# Side-chain swaps in a minibinder against a PAAR protein

The target is a PAAR domain-containing protein from Cupriavidus.

Target sequence: MKSPIRLGDALEYGGQVTSASPTMKFMSRPLARKGDSALCARHGSTTIAEGNGAFPDQDGRPVAMHHHRCACGCRLISSLQNVHIA

Starting binder sequence: SSVAEIAYELFQKMLRYFEEGRSLRELLREYEELLESTDNPELREALEELISMIKAAIEANGEDDDDD

The predicted pose of the binder on its target:
Amino acid sequence: MKSPIRLGDALEYGGQVTSASPTMKFMSRPLARKGDSALCARHGSTTIAEGNGAFPDQDGRPVAMHHHRCACGCRLISSLQNVHIA
Amino acid sequence: SSVAEIAYELFQKMLRYFEEGRSLRELLREYEELLESTDNPELREALEELISMIKAAIEANGEDDDDD
Repeated sequence: MKSPIRLGDALEYGGQVTSASPTMKFMSRPLARKGDSALCARHGSTTIAEGNGAFPDQDGRPVAMHHHRCACGCRLISSLQNVHIA
Repeated sequence: SSVAEIAYELFQKMLRYFEEGRSLRELLREYEELLESTDNPELREALEELISMIKAAIEANGEDDDDD
């Protein structure tokens, strides 16, 4: 199972995703893509470096998934990874 | 909640169709039928979001199957 990254989702050492798709959202929060911005508590401003190539936004940018990395090397943490555990 | 779990499962099914190259028009028809039979507003919103993503994928990548 793969959980998407959305606007406001965390980085593994702190911080959050700060930009996302203008058109795609899931459960009321916009989906983040490769190239979107993030703020890393350790490294400052960074960008999302990875995405799922099978799932692009209309601009061709792949949607980022849980544990995809930012340019600074830190992993993204989806707020949806625990939905099925509840 | 069970609504969140249902929405998440529908997202996973859509993602599987994307990754496996399965018929997106079949999936779209299925989700549009679900939307018509669903009264819960949270689930309806999630389905509308998923339907929008499926439609964008059909349009952006062209035909994932032979649409005569």

All structures and binding effects described here are computed predictions, not measurements.

## Helix 1 and its neighbors

Problem: Binder E5 touches target V83, M14 touches target F55, and A56 has no steady partner. What follows from E to W at position 5, M to Y at 14 and A to K at 56?

Solution: The mutant ranks far lower than the start, which remains the current lead. W5 shifts to target H84, Y14 stays on target F55, and K56 only grazes the target. Binder A7 loses target F26, but no single swap can be blamed.

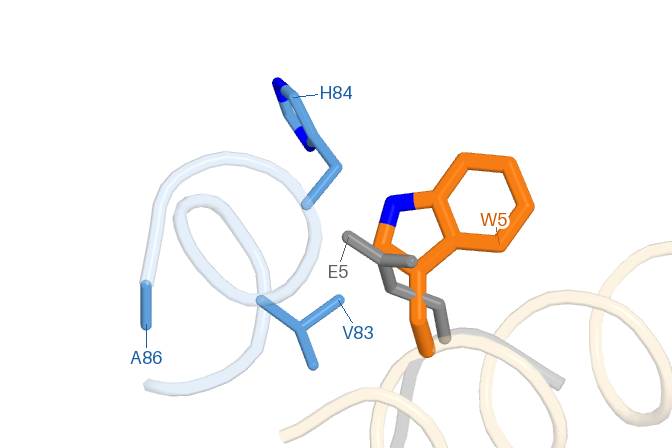
E to W at position 5 near target V83, H84 and A86, with the old side chain gray, the new orange and target residues blue. Here and below, any dashes link polar atoms that lie close in one sampled model; a bond that most other predictions lack is treated as absent in the text.

Problem: Binder F18 rests on target A54 and F55. How does F to E at position 18 fare?

Solution: It ranks about level and is not kept. E18 holds both partners. Binder E19 loses its polar bonds while S52 gains one to target Q58, so the changes may offset each other.

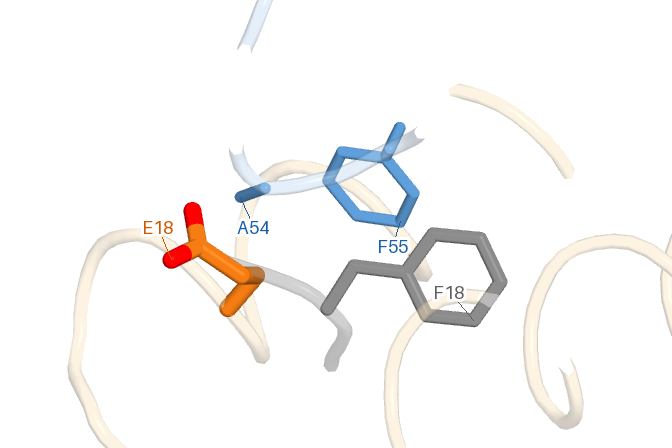
F to E at position 18, with target A54 and F55.

Problem: Binder M14 lies against target F55. What does M to R at position 14 do?

Solution: The mutant is predicted to bind worse. R14 keeps that contact and hydrogen-bonds to the backbone of target A54, but binder F18 loses target F55, and E19 loses target N52 and A54. Accommodating the long, charged side chain may displace its neighbors.

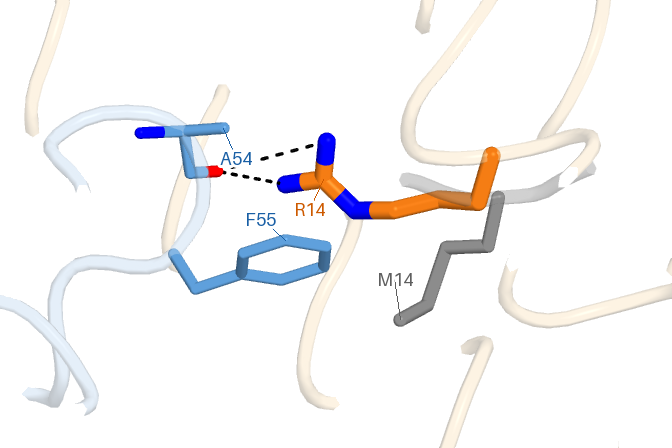
M to R at position 14, with target A54 and F55.

Problem: Binder A4 grazes target M27 and V83, A7 touches target F26 and M27, and L50 touches target F26. What about A to I at position 4, A to W at 7 and L to F at 50?

Solution: This is far inferior by the score. I4 settles on target M27, L80 and V83, and W7 and F50 retain their partners. However, binder E45 and E49 lose hydrogen bonds to target S28 and M27 respectively, suggesting that the combined bulk crowds this loop.

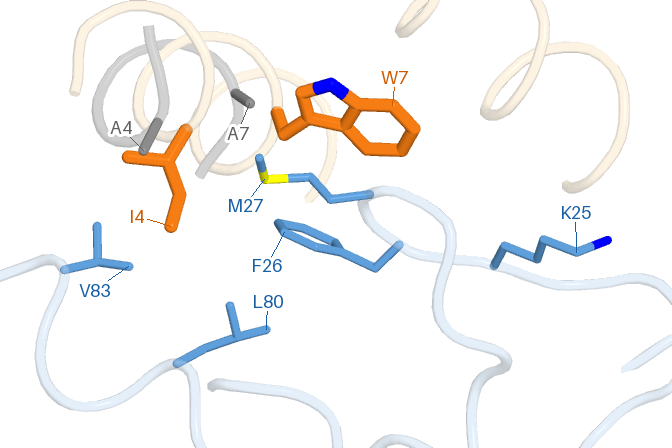
A to W at position 7 and A to I at 4, with target K25, F26, M27, L80 and V83.

## Helix 2 and the polar contacts

Problem: Binder E33, on helix 2, has no steady target contact. Does E to R at position 33 matter?

Solution: The swap is computed to be about neutral and is not kept. R33 also finds no partner, which probably explains why reversing the charge is tolerated.

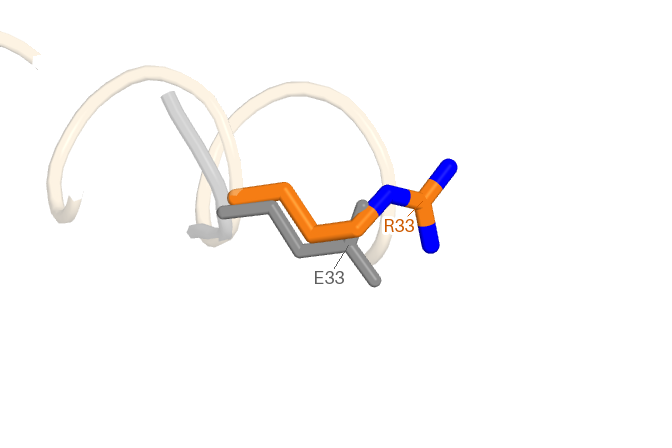
E to R at position 33, with no target residue near enough to draw.

Problem: Binder E19 forms a salt bridge with target K2, hydrogen-bonds to target N52 and touches target A54. Binder E45 bonds to target S28, and A4 grazes target M27 and V83. How do A to D at position 4, E to W at 19 and E to Y at 45 fare?

Solution: The mutant is predicted to bind far worse. D4 touches target M27, W19 merely brushes the surface, and Y45 meets target S28 without a hydrogen bond. Lost polar bonds are a plausible cause, though the swaps are not separated.

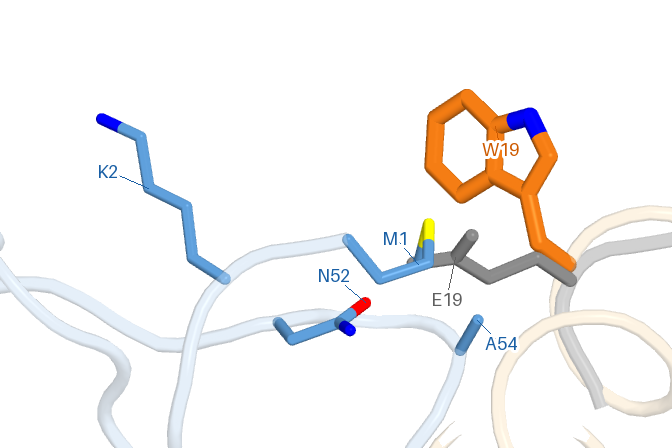
E to W at position 19, with target M1, K2, N52 and A54.

Problem: Binder L15 touches target K2 and F55, and E45 bonds to target S28. Binder E49 lies along target K25 and F26 and hydrogen-bonds to the backbone of target M27 and S28. What follows from L to N at position 15, E to P at 45 and E to D at 49?

Solution: The mutant ranks far lower, and it cannot be placed reliably on the target. Proline may disturb helix 3, aspartate may fall short of the loop, and asparagine offers less nonpolar surface.

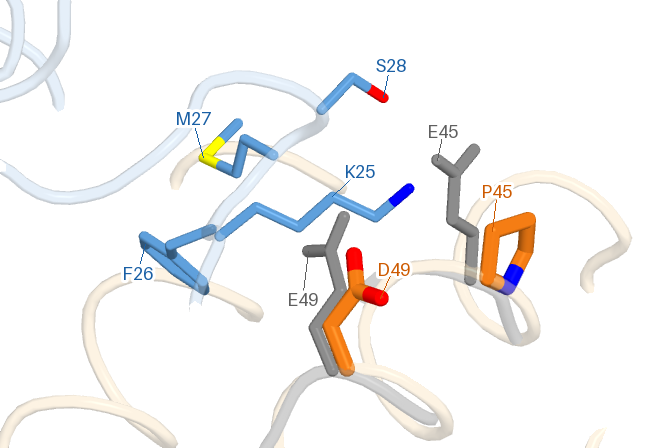
E to D at position 49 and E to P at 45, overlaid on the current lead's pose, with target K25, F26, M27 and S28.

Problem: Binder F11 sits among target P4, F26 and F55, F18 touches target A54 and F55, and E19 bonds to target K2 and N52. What about F to Y at position 11, F to S at 18 and E to D at 19?

Solution: The combination is computed to be strongly unfavorable. Y11 trades target F55 for M65, S18 keeps only target F55, and D19 has no steady partner. Looser packing and the shorter acid could both contribute.

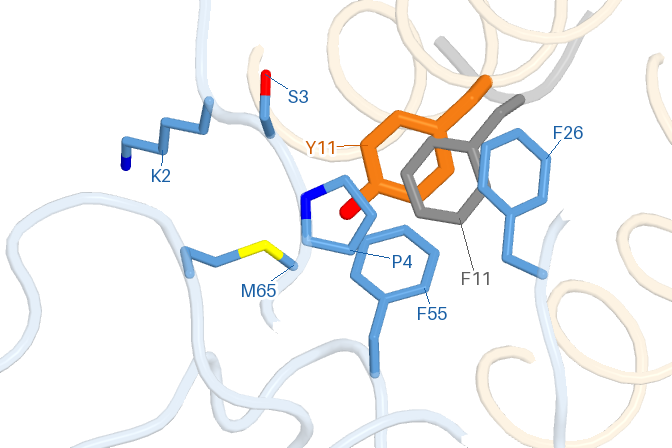
F to Y at position 11, with target P4, F26, F55 and M65 among the residues shown.

Problem: Binder E49 bonds to the backbone of target M27 and S28. What does E to L at position 49 do alone?

Solution: It is predicted to bind far worse, and no dependable bound arrangement emerges. Leucine's side chain cannot accept hydrogen bonds. A need for a carboxylate with glutamate's reach would fit both this and the earlier aspartate mutant.

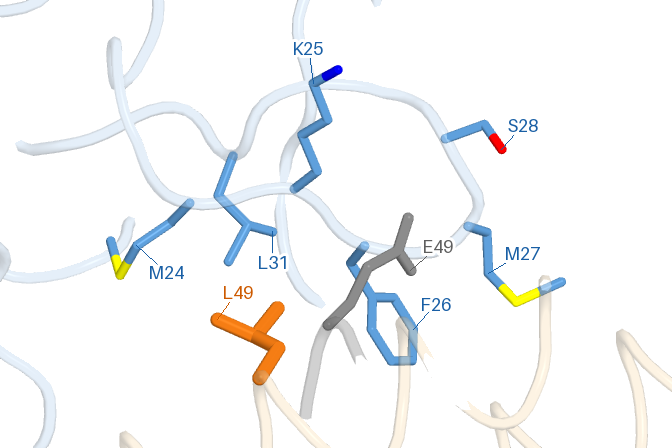
E to L at position 49, with target M24 through S28 and L31.

## Around target V83 and M24

Problem: Binder Y8 touches target M1, V83 and H84 and hydrogen-bonds to target S3. How does Y to M at position 8 fare?

Solution: The mutant is predicted to bind better and becomes the current lead. M8 nestles against target S3, F26, L80, V83 and I85. Its flexible chain apparently fits this mostly hydrophobic patch well enough to outweigh the lost hydrogen bond.

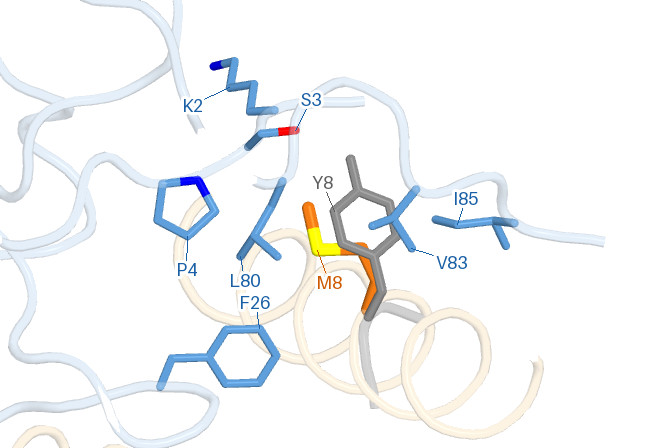
Y to M at position 8, with target residues including S3, F26, L80, V83 and I85.

Problem: Binder A4 grazes target M27 and V83, while S23, in a binder loop, and S52, on helix 3, lack steady partners. What follows from A to P at position 4, S to K at 23 and S to V at 52?

Solution: The mutant ranks higher, and all three swaps join M8 in the current lead. Binder P4 still only grazes, K23 has no partner, and V52 brushes target T23 and M24. Binder M53 gains target F26 and L31, so packing may improve indirectly, but the contacts single out no swap.

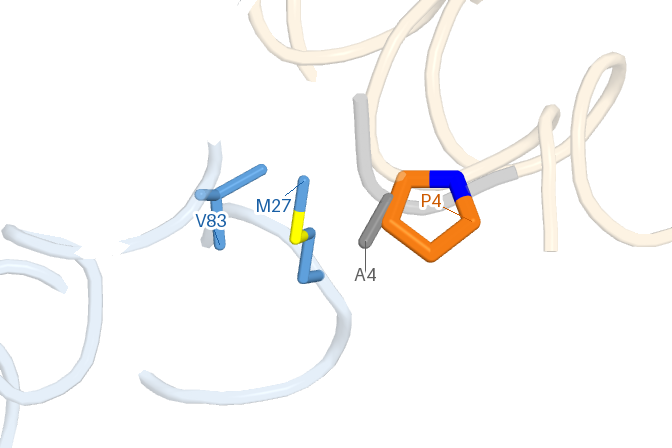
A to P at position 4, with target M27 and V83.

## The target's F55 loop and the binder's outer surface

Problem: Binder A60 touches target P56 and Q58. What does A to F at position 60 do?

Solution: The rank hardly moves, and the current lead stands. F60 additionally reaches target D59 and G60, but binder A56 and A57 each lose a contact, perhaps cancelling the gain.

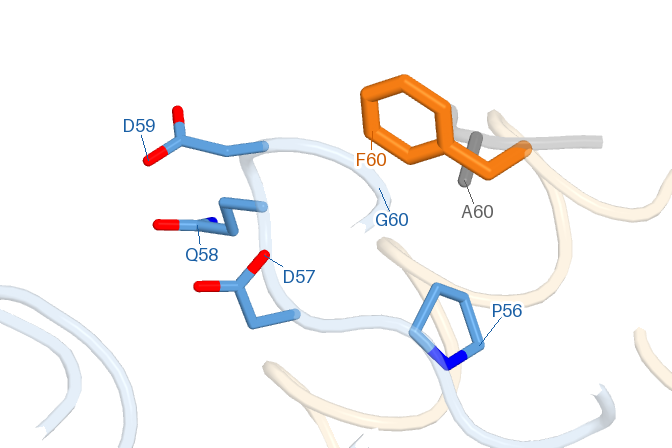
A to F at position 60, with target P56 through G60.

Problem: Binder F18 touches target A54 and F55, while binder E33 and A46 lack steady partners. What about F to M at position 18, E to R at 33 and A to V at 46?

Solution: The mutant is roughly equivalent by the score and is not kept. M18 preserves both contacts, R33 makes none, and V46 skims target F26 and M27. The interface seems little altered.

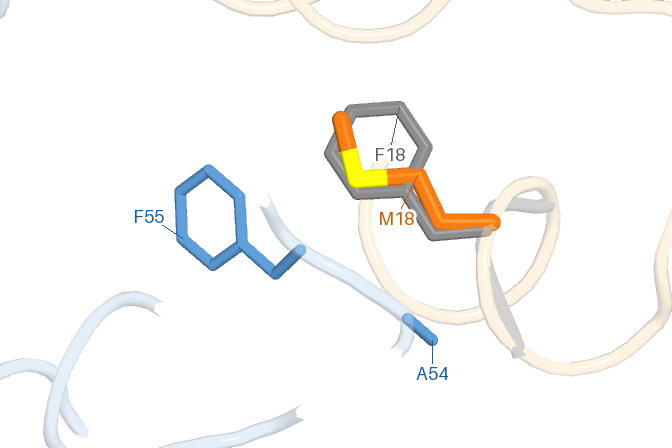
F to M at position 18 in the combined mutant, with target A54 and F55.

Problem: How does F to M at position 18, beside target A54 and F55, fare alone?

Solution: It too ranks about level, so F18 stays. M18 touches only target F55. As with glutamate here, the aromatic ring appears dispensable.

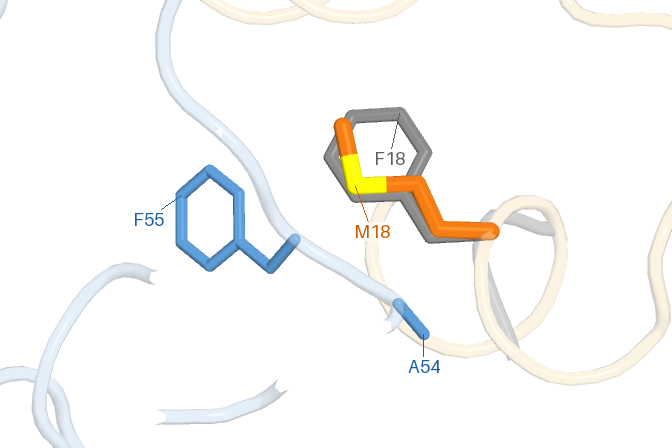
F to M at position 18 alone, with target A54 and F55.

Problem: Binder P4 grazes target M27 and V83, L15 touches target K2 and F55, and E45 bonds to target S28. What follows from P to F at position 4, L to H at 15 and E to Y at 45?

Solution: The mutant is inferior by the score. F4 contacts target M27, L80 and V83, while H15 turns to bond with target N52 and touch target M65. Y45 meets target S28 without bonding, and binder E19 loses its salt bridge. Those losses may outweigh the new contacts.

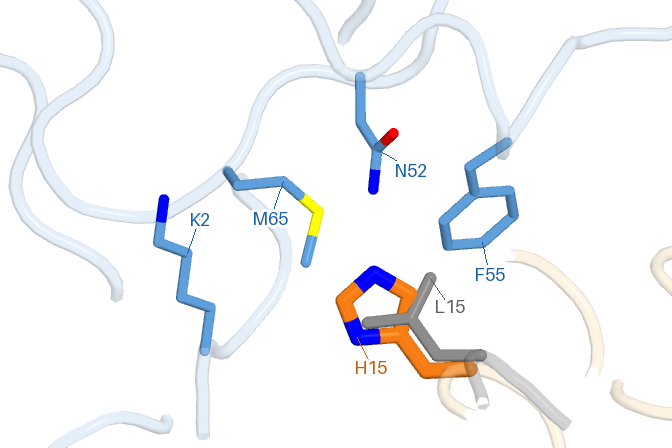
L to H at position 15, with target K2, N52, F55 and M65.

Problem: Binder S37, on helix 2, has no steady target contact. Does S to E at position 37 matter?

Solution: Predicted binding is essentially unchanged, probably because E37 also stays clear of the target. The swap is not kept.

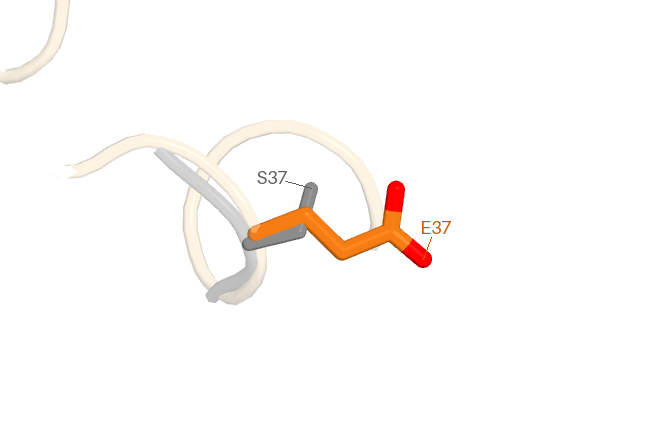
S to E at position 37, with no target residue near enough to draw.

## The whole interface

The best design ranks higher than the start and has a confidently predicted interface. It carries A to P at position 4, Y to M at 8, S to K at 23 and S to V at 52.

Final binder sequence: SSVPEIAMELFQKMLRYFEEGRKLRELLREYEELLESTDNPELREALEELIVMIKAAIEANGEDDDDD

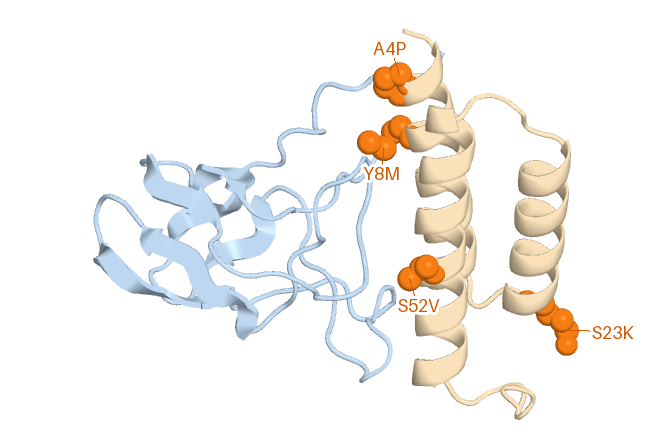
The final complex, with the target pale blue, the binder pale orange and side chains that differ from the start as orange spheres.

The predictions favor a hydrophobic binder face around target F26 and F55, supplied by A7, F11, M14, L15, L50 and M53. At position 8 they prefer methionine, which reaches target L80 and I85, to tyrosine.

They also favor glutamates flanking that face. The clearest case is binder E49, which bonds to the backbone of target M27 and S28. Support for E19, facing target K2 and N52, and E45, facing target S28, comes only from combined swaps.

Binder positions 18, 33, 37 and 60 tolerate the single swaps tried, without predicted gain. The predictions argue against leucine at 49, arginine at 14, and enlarging 4, 7 and 50 together. Contacts added at the expense of existing polar bonds usually bring no computed advantage.